Side-chain changes in a minibinder designed against ribosome-binding factor A

The target is ribosome-binding factor A from Chloroflexota: MTTRRQERVADLLQEEISDLLQRKVRDPRLEFVTVTAVKVSHDLRHARVYVSHLGSEEEQQAALAGLQHAAGFLRHELRARLSLRRVPELTFVLDESIERGQRILELLHQIEGS

The starting design is a minibinder of 63 residues: QREPSKREIMKRRLAEFYLKQIKKLEKKLERTSSPYRRRVLKRLIEQELKNYKAAMKMLAEMQ

Predicted structure:
Amino acid sequence: MTTRRQERVADLLQEEISDLLQRKVRDPRLEFVTVTAVKVSHDLRHARVYVSHLGSEEEQQAALAGLQHAAGFLRHELRARLSLRRVPELTFVLDESIERGQRILELLHQIEGS
Amino acid sequence: QREPSKREIMKRRLAEFYLKQIKKLEKKLERTSSPYRRRVLKRLIEQELKNYKAAMKMLAEMQ
């Protein structure tokens, strides 16, 4: 069960990581990387960052490698941007839910129904 | 009978995700007064729009 605090930290991380990738990371492998979701552990020590990439499978794997190389830098920059006591450790994974067309699209369709 | 490729399906779903994100971010921007956070949200909206345009261009080229 995800708490309200976990949800707020996840939303904040998604926003700030996305902004950092755009403004502060100059790795061409990370062009077109999209942070699609963040899940934060209950103790707020770990964050799984789900990503997608518009390119080929090879470009997607290169993007993951670039993200893992940038993880320490991203954590450092996040300390400056966040008022958290501890910035979670970041793990980057490809978002399989985008590939499968999962529940988000179904929920969006239901909400937009009149 | 026509079957789109896995890559075409993925790009369409990403384009839909980008539009959903823009809508979410615009709602957040309406509720946000902090100048710093407003700047971040505006940059993210621009990024999602750029990503949407790139996805749509790639889809057009895959025909």
């Amino acid at each position: 069960m995800t708490t309200r605090r976990q949800e707020r930290v996840a939303d904040l991380l998604q926003e700030e990581i996305s902004d950092l990738l755009q403004r502060k990371v100059r790795d061409p492998r990370l062009e077109f990387v999209t942070v699609t979701a963040v899940k934060v552990s209950h103790d707020l020590r770990h964050a799984r960052v789900y990503v997608s990439h518009l390119g080929s499978e090879e470009e997607q794997q290169a993007a993951l490698a670039g993200l893992q190389h940038a993880a320490g830098f991203l954590r450092h920059e996040l300390r400056a941007r966040l008022s958290l006591r501890r910035v979670p450790e970041l793990t980057f994974v490809l978002d399989e839910s985008i590939e499968r067309g999962q529940r988000i699209l179904e929920l969006l369709h239901q909400i937009e129904g009149s | 009978q026509r079957e789109p490729s896995k890559r075409e399906i993925m790009k369409r779903r990403l384009a839909e995700f980008y539009l959903k994100q823009i809508k979410k971010l615009e709602k957040k921007l309406e509720r946000t007064s902090s100048p710093y956070r407003r700047r971040v949200l505006k940059r993210l909206i621009e990024q999602e729009l750029k990503n949407y345009k790139a996805a749509m261009k790639m889809l057009a080229e895959m025909q």

The site has two parts. Binder helix 1 lies mainly against target T34, T36 and S52 in the strands, L54 in a loop, and the helix bearing I98. Binder helix 2 runs along a more polar target helix that presents E15, E16, D19 and R23. All structures and outcomes here are predictions, and no binding measurement enters into them. Each round changes the template, meaning the best binder so far.

Round 1 combines R7->H, R13->G and E16->H. Binder R7 grazes the target's L54 loop, R13 rests on target I98, G101 and L105 and hydrogen-bonds to the E99 backbone, and binder E16 meets L105. The set appears highly detrimental to predicted binding. No reliable pose emerges, and the loss cannot be assigned to any one change.

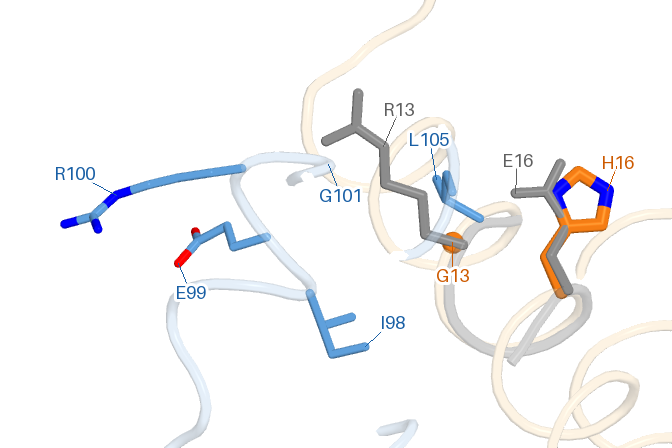
R13->G and E16->H laid onto the template's pose near target I98, G101 and L105, with old side chains gray, new ones orange and target residues blue. Dashes in these pictures mark polar contacts in a single prediction; the text follows the consensus of the predictions, so the two can differ.

Round 2 makes L14->I, K20->E and R43->F. Binder L14 sits against target S52, L54 and I98, K20 has no steady partner, and R43 pairs with target D19 beside R23. Carrying these changes, the design is predicted to be a far weaker binder than the template. Its placement is uncertain. Phenylalanine cannot keep the salt bridge, though the other changes may matter as much.

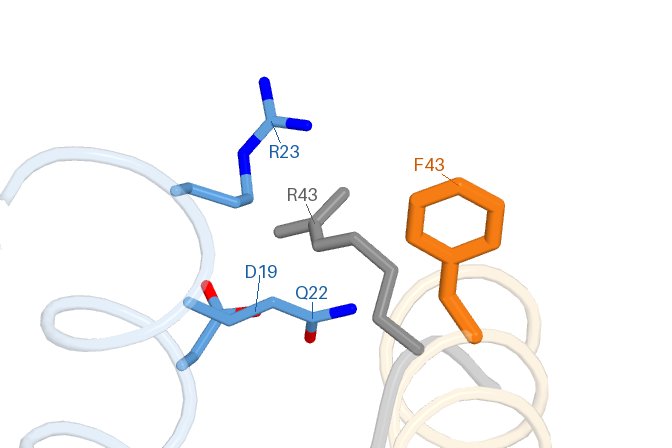
R43->F laid onto the template's pose beside target D19, Q22 and R23.

Round 3 tries L14->M alone, at the same contact with target S52, L54 and I98. Assuming the binder acquires it, the complex is expected to be less stable. Methionine keeps L54 and I98 but trades S52 for H53, while the hydrogen bond to target T34 passes from binder Y18 to N51. Branched leucine probably fits this hydrophobic patch better than a longer, flexible chain.

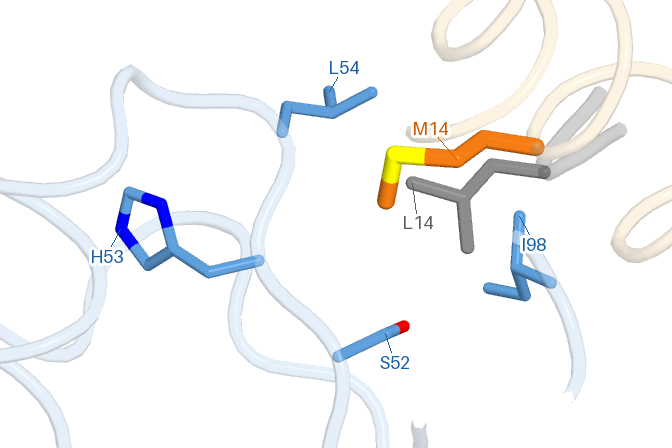
L14->M among target S52, H53, L54 and I98.

Round 4 pairs Y18->S with K28->Y. Binder Y18 lies on target T34 and hydrogen-bonds to it, and K28 forms a salt bridge with target E15. Carrying both, the binder is predicted to attach far less firmly. No dependable pose results. Losing either the ring at position 18 or the charge at position 28 could be responsible.

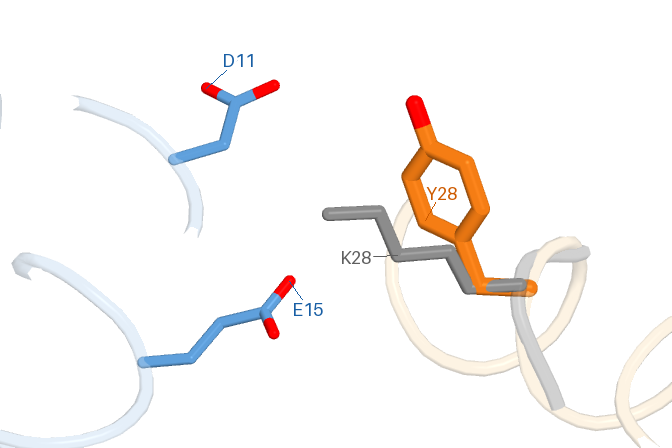
K28->Y laid onto the template's pose near target D11 and E15.

Round 5 introduces K24->R, L41->P and Q47->R. Binder K24 and L41 only brush target D11 and E15, respectively, while Q47 leans on target Q22. Following these changes, the binder is expected to bind much less tightly. The complex cannot be modelled with confidence. Proline lacks the backbone NH that helices rely on and may disrupt helix 2, although its effect is not isolated.

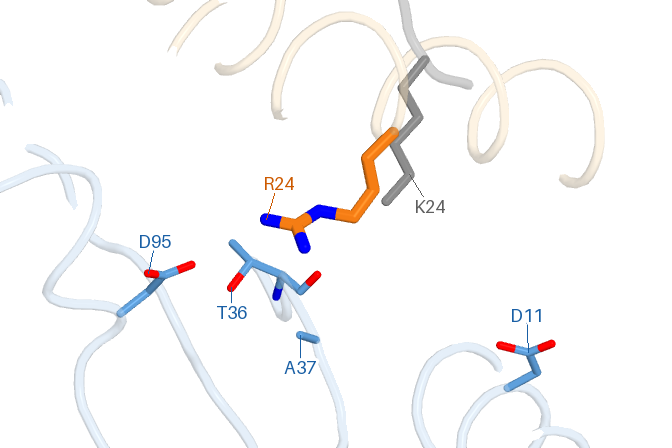
K24->R near target D11, T36, A37 and D95.

Round 6 makes only K28->R, replacing the lysine paired with target E15. Predicted binding drops sharply, and no trustworthy pose remains. Arginine preserves the positive charge, so the contacts do not explain a loss of this size.

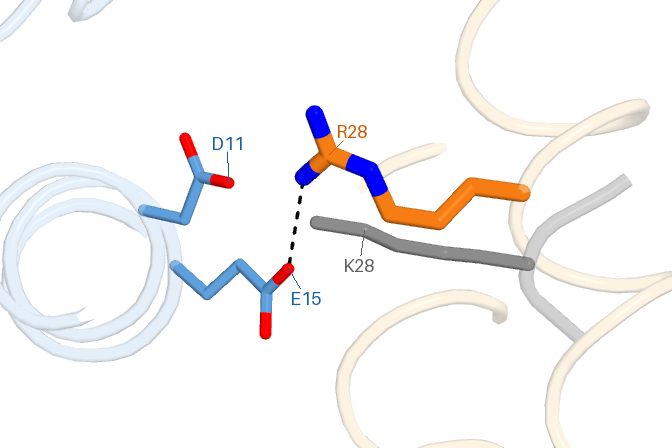
K28->R beside target D11 and E15.

Round 7 tests M10->R, where the binder's methionine rests on target I98. The change appears beneficial to predicted binding and enters the template. R10 hydrogen-bonds to target Q60 and to the backbone of H53, L54 and G55, and forms a salt bridge with E99. Elsewhere, binder A55 meets target L54, and binder N51 takes over Y18's hydrogen bond to target T34. The gain probably comes from arginine's guanidinium group, whose donors suit a loop offering backbone carbonyls near an acidic side chain.

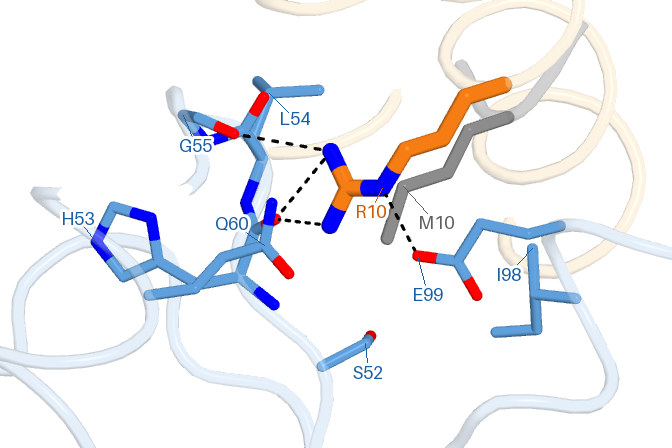
M10->R with target H53, L54, G55, Q60, I98 and E99.

Round 8 combines I9->L and R13->G. Binder I9 has no steady contact, whereas R13 touches target I98, G101 and the E99 backbone. With both, the design is predicted to be a stronger binder, and it becomes the template. L9 settles against target E99, Q102 and R103, while G13 only skims the surface. Binder R10 gains a salt bridge to target E57, R12 reaches target Q102, and N51 loses its hydrogen bond. Removing the bulky arginine may let helix 1 seat differently, but neither change can be credited alone. Evidently the R13->G of round 1 is tolerable in this setting.

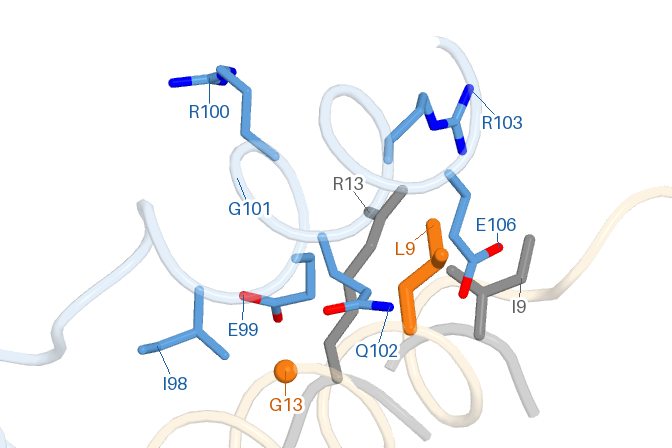
R13->G and I9->L facing target I98, E99, Q102 and R103.

Round 9 makes Y18->I. In the present template, the tyrosine again both covers target T34 and hydrogen-bonds to it. With isoleucine, the complex is expected to be far less stable. I18 scarcely reaches T34, binder R10 loses its salt bridge to target E99, and binder E3 gains one to target R103. The shorter side chain probably lacks the reach and flat face that this strand requires.

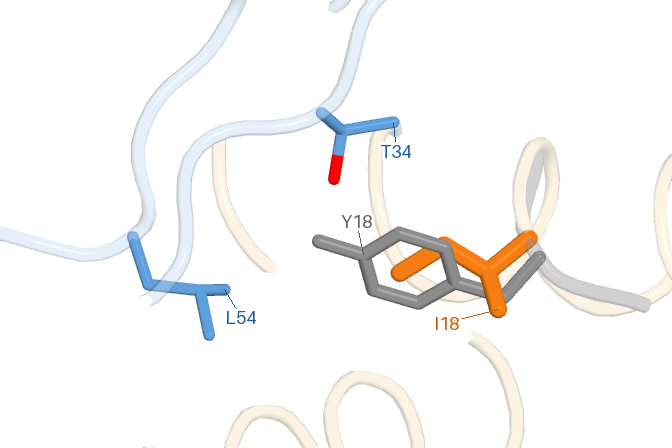
Y18->I beside target T34 and L54.

Round 10 joins L41->R with A54->Q. Binder L41 lightly touches target E15, and A54 sits against target F32. Carrying the pair, the binder is predicted to attach much less firmly. Neither new residue holds a contact, the pose shifts, and binder R10 loses its bonds to target G55, E57 and Q60. New contacts, such as binder P4 on target E106, apparently cannot make up for the disturbed arginine.

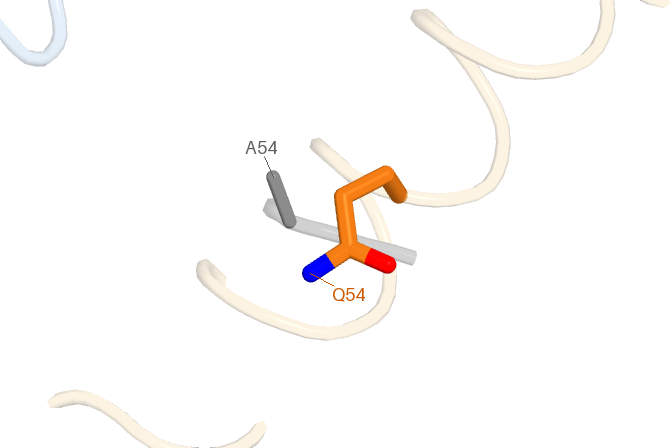
A54->Q with the old binder laid onto the new pose and no target residue near enough to draw.

Round 11 tries R12->Q, at an arginine that lies along target Q102 and pairs with E106. Following the change, the binder is expected to bind about as tightly as the template, which is retained. Q12 keeps the Q102 contact without the salt bridge, and binder R10 loses its bridge to target E99. Binder P4 now meets E106 and binder E16 hydrogen-bonds to Q102, which may compensate.

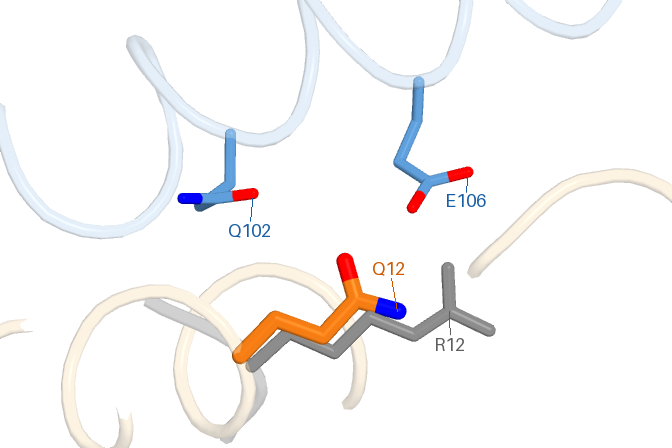
R12->Q next to target Q102 and E106.

Round 12 makes L14->A and L41->I. Binder L14 now touches target T34, S52, L54 and I98, while L41 grazes target E15. Given these changes, computed binding drops. A14 retains only I98, I41 rests on E15, and the pose shifts, moving binder L9 to target L105 and E106. Alanine probably underfills the hydrophobic patch, which would agree with the preference for leucine in round 3, though I41 may contribute.

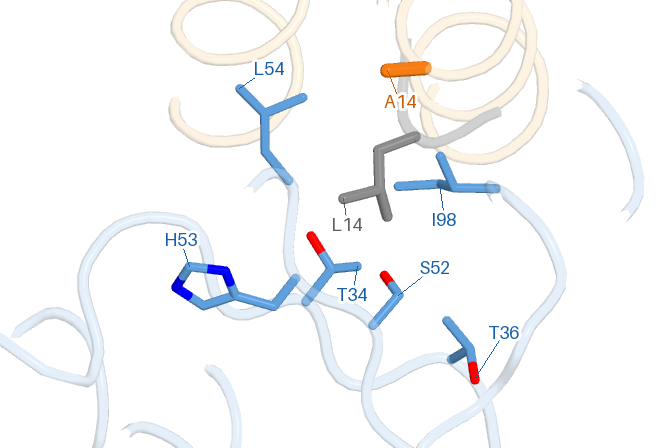
L14->A among target T34, S52, L54 and I98.

Round 13 brings together R7->H, K11->L and Q47->M. Binder R7 brushes target G55 and S56, K11 lies on target L54 and bonds to its backbone, and Q47 touches target Q22. The set appears beneficial to predicted binding, and all three are carried forward. H7 hydrogen-bonds to the backbone of L54 and G55, L11 covers L54, and M47 stays on Q22. Binder Y18 also reaches L54, and binder K6 meets target E57. Plausibly histidine takes over the loop's polar backbone while leucine matches its hydrophobic side chain, although their shares are not separated.

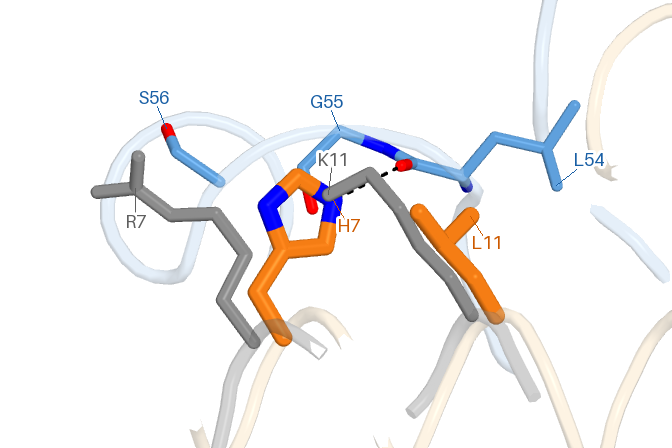
R7->H and K11->L at target L54, G55 and S56.

Round 14 tests Y36->H, where the binder's tyrosine touches and hydrogen-bonds to target E16. The variant is predicted to bind much like the template and is not adopted. H36 has no steady partner, binder K28 gains packing against target E15, and binder K6 leaves target E57. The tyrosine's bond seems to add little, perhaps because water can replace it.

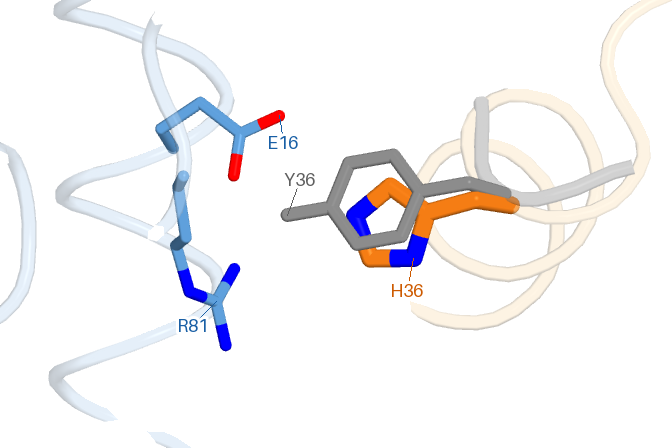
Y36->H near target E16 and R81.

Round 15 makes R12->K, again at the contact with target Q102 and E106. Assuming the binder acquires it, the complex is expected to be about as stable as before, so the template stands. Lysine keeps both the packing and the salt bridge, while binder Y36 gains a bond to target R81 and K6 leaves target E57. Together with round 11, this suggests that several long polar side chains serve here.

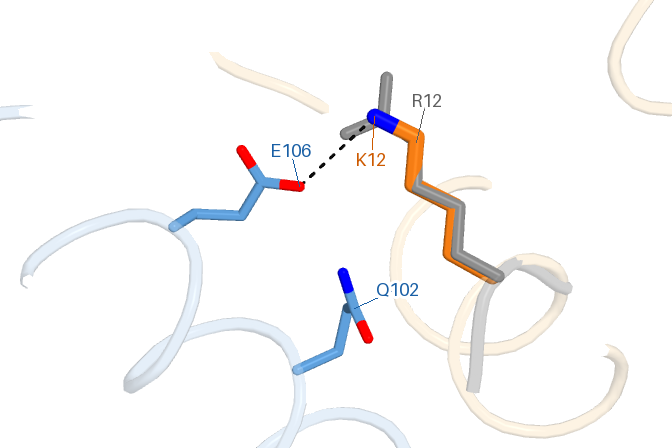
R12->K next to target Q102 and E106.

Round 16 combines R10->F, V40->H and L44->V. Binder R10 bonds to target H53, G55, E57 and Q60, V40 rests on target D19, and L44 spans target E15, S18 and D19. So changed, the binder is predicted to attach far less firmly. No credible pose is found. Phenylalanine cannot donate arginine's hydrogen bonds, a likely cause, but altered packing on helix 2 may also count.

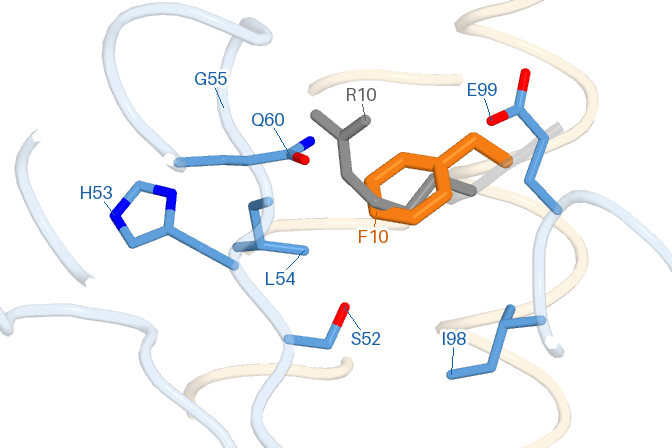
R10->F with target H53, L54, G55, Q60 and E99.

Round 17 introduces H7->W, Y18->R and L44->Q. Binder H7 holds the target's loop backbone, Y18 covers target T34 and L54, and L44 lies across target E15, S18 and D19. Following these changes, the binder is expected to bind far less tightly. Its position is unresolved, and with three separate contacts altered together, no single cause can be named.

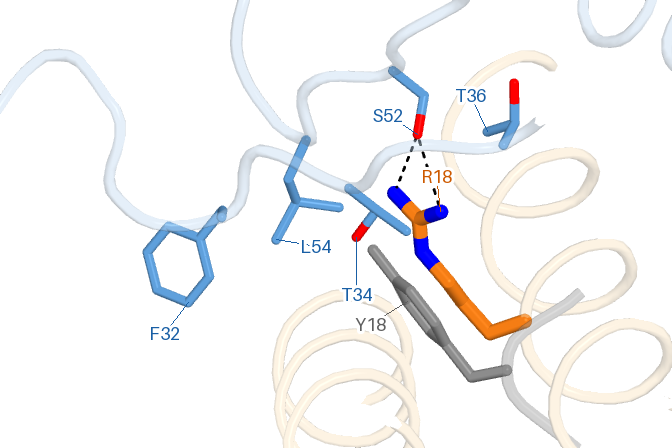
Y18->R near target F32, T34, T36, S52 and L54.

Round 18 pairs L9->I with M47->Q, restoring two starting residues. Binder L9 touches target E99, Q102 and R103, and M47 touches target Q22. Predicted binding stays about level, and the template is kept. Both replacements hold the same partners, so these positions seem tolerant. This hints that R13->G matters more than I9->L in round 8, and the helix 1 changes more than Q47->M in round 13.

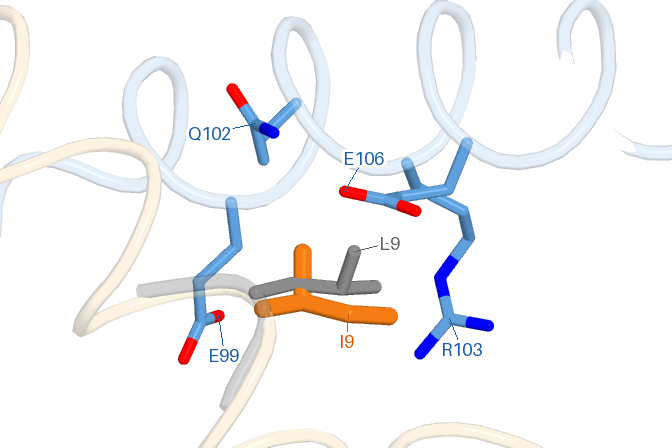
L9->I against target E99, Q102, R103 and E106.

Round 19 makes K6->Y, V40->A and N51->S. Binder K6 lies against target E57 and E99, V40 against target D19, and N51 grazes target T34 and L54. The set appears strongly detrimental to predicted binding. Y6 keeps only E99, A40 loses contact, and S51 remains marginal. Binder R10 also loses its salt bridge to E57, and Y36 its bond to target E16. Loosening both helices at once may account for the decline.

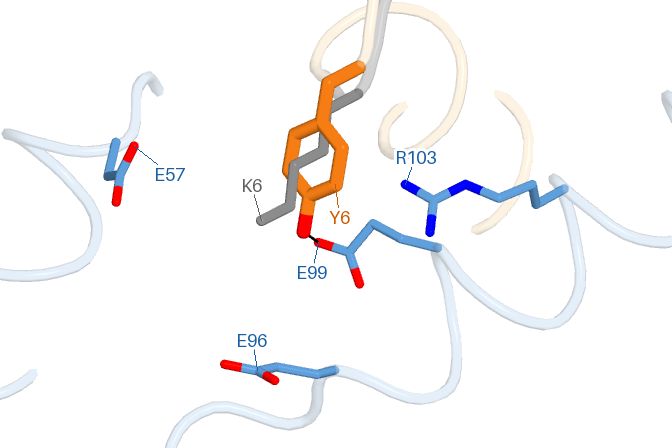
K6->Y near target E57, E96, E99 and R103.

The best design is the template from round 13, predicted to bind far better than the start. It carries R7->H, I9->L, M10->R, K11->L, R13->G and Q47->M: QREPSKHELRLRGLAEFYLKQIKKLEKKLERTSSPYRRRVLKRLIEMELKNYKAAMKMLAEMQ

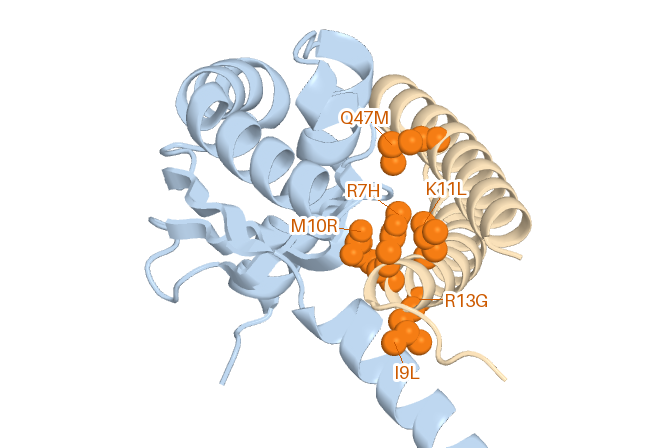
The final complex, with the target pale blue, the binder pale orange and side chains that differ from the start as orange spheres.

The predictions favor a binder that engages both the backbone and the hydrophobic surface around target L54. Arginine at binder position 10 is the clearest gain, bonding to the loop and to target E57 and Q60. Leucine at 14 fills the patch between target L54 and I98, and tyrosine at 18 covers target T34. Histidine at 7 with leucine at 11, and glycine at 13, are favored within the combinations tried. At the target's acidic helix, the favored binder keeps lysine at 28 for E15 and, on less direct evidence, valine at 40, arginine at 43 and leucine at 44 around D19.

Binder positions 9, 12, 36 and 47 accept modest substitutions. The predictions disfavor methionine at 14, isoleucine at 18 and even the conservative arginine at 28. They also disfavor combinations that remove R10, put proline in helix 2, or shrink the packing residues at 14, 40 and 44.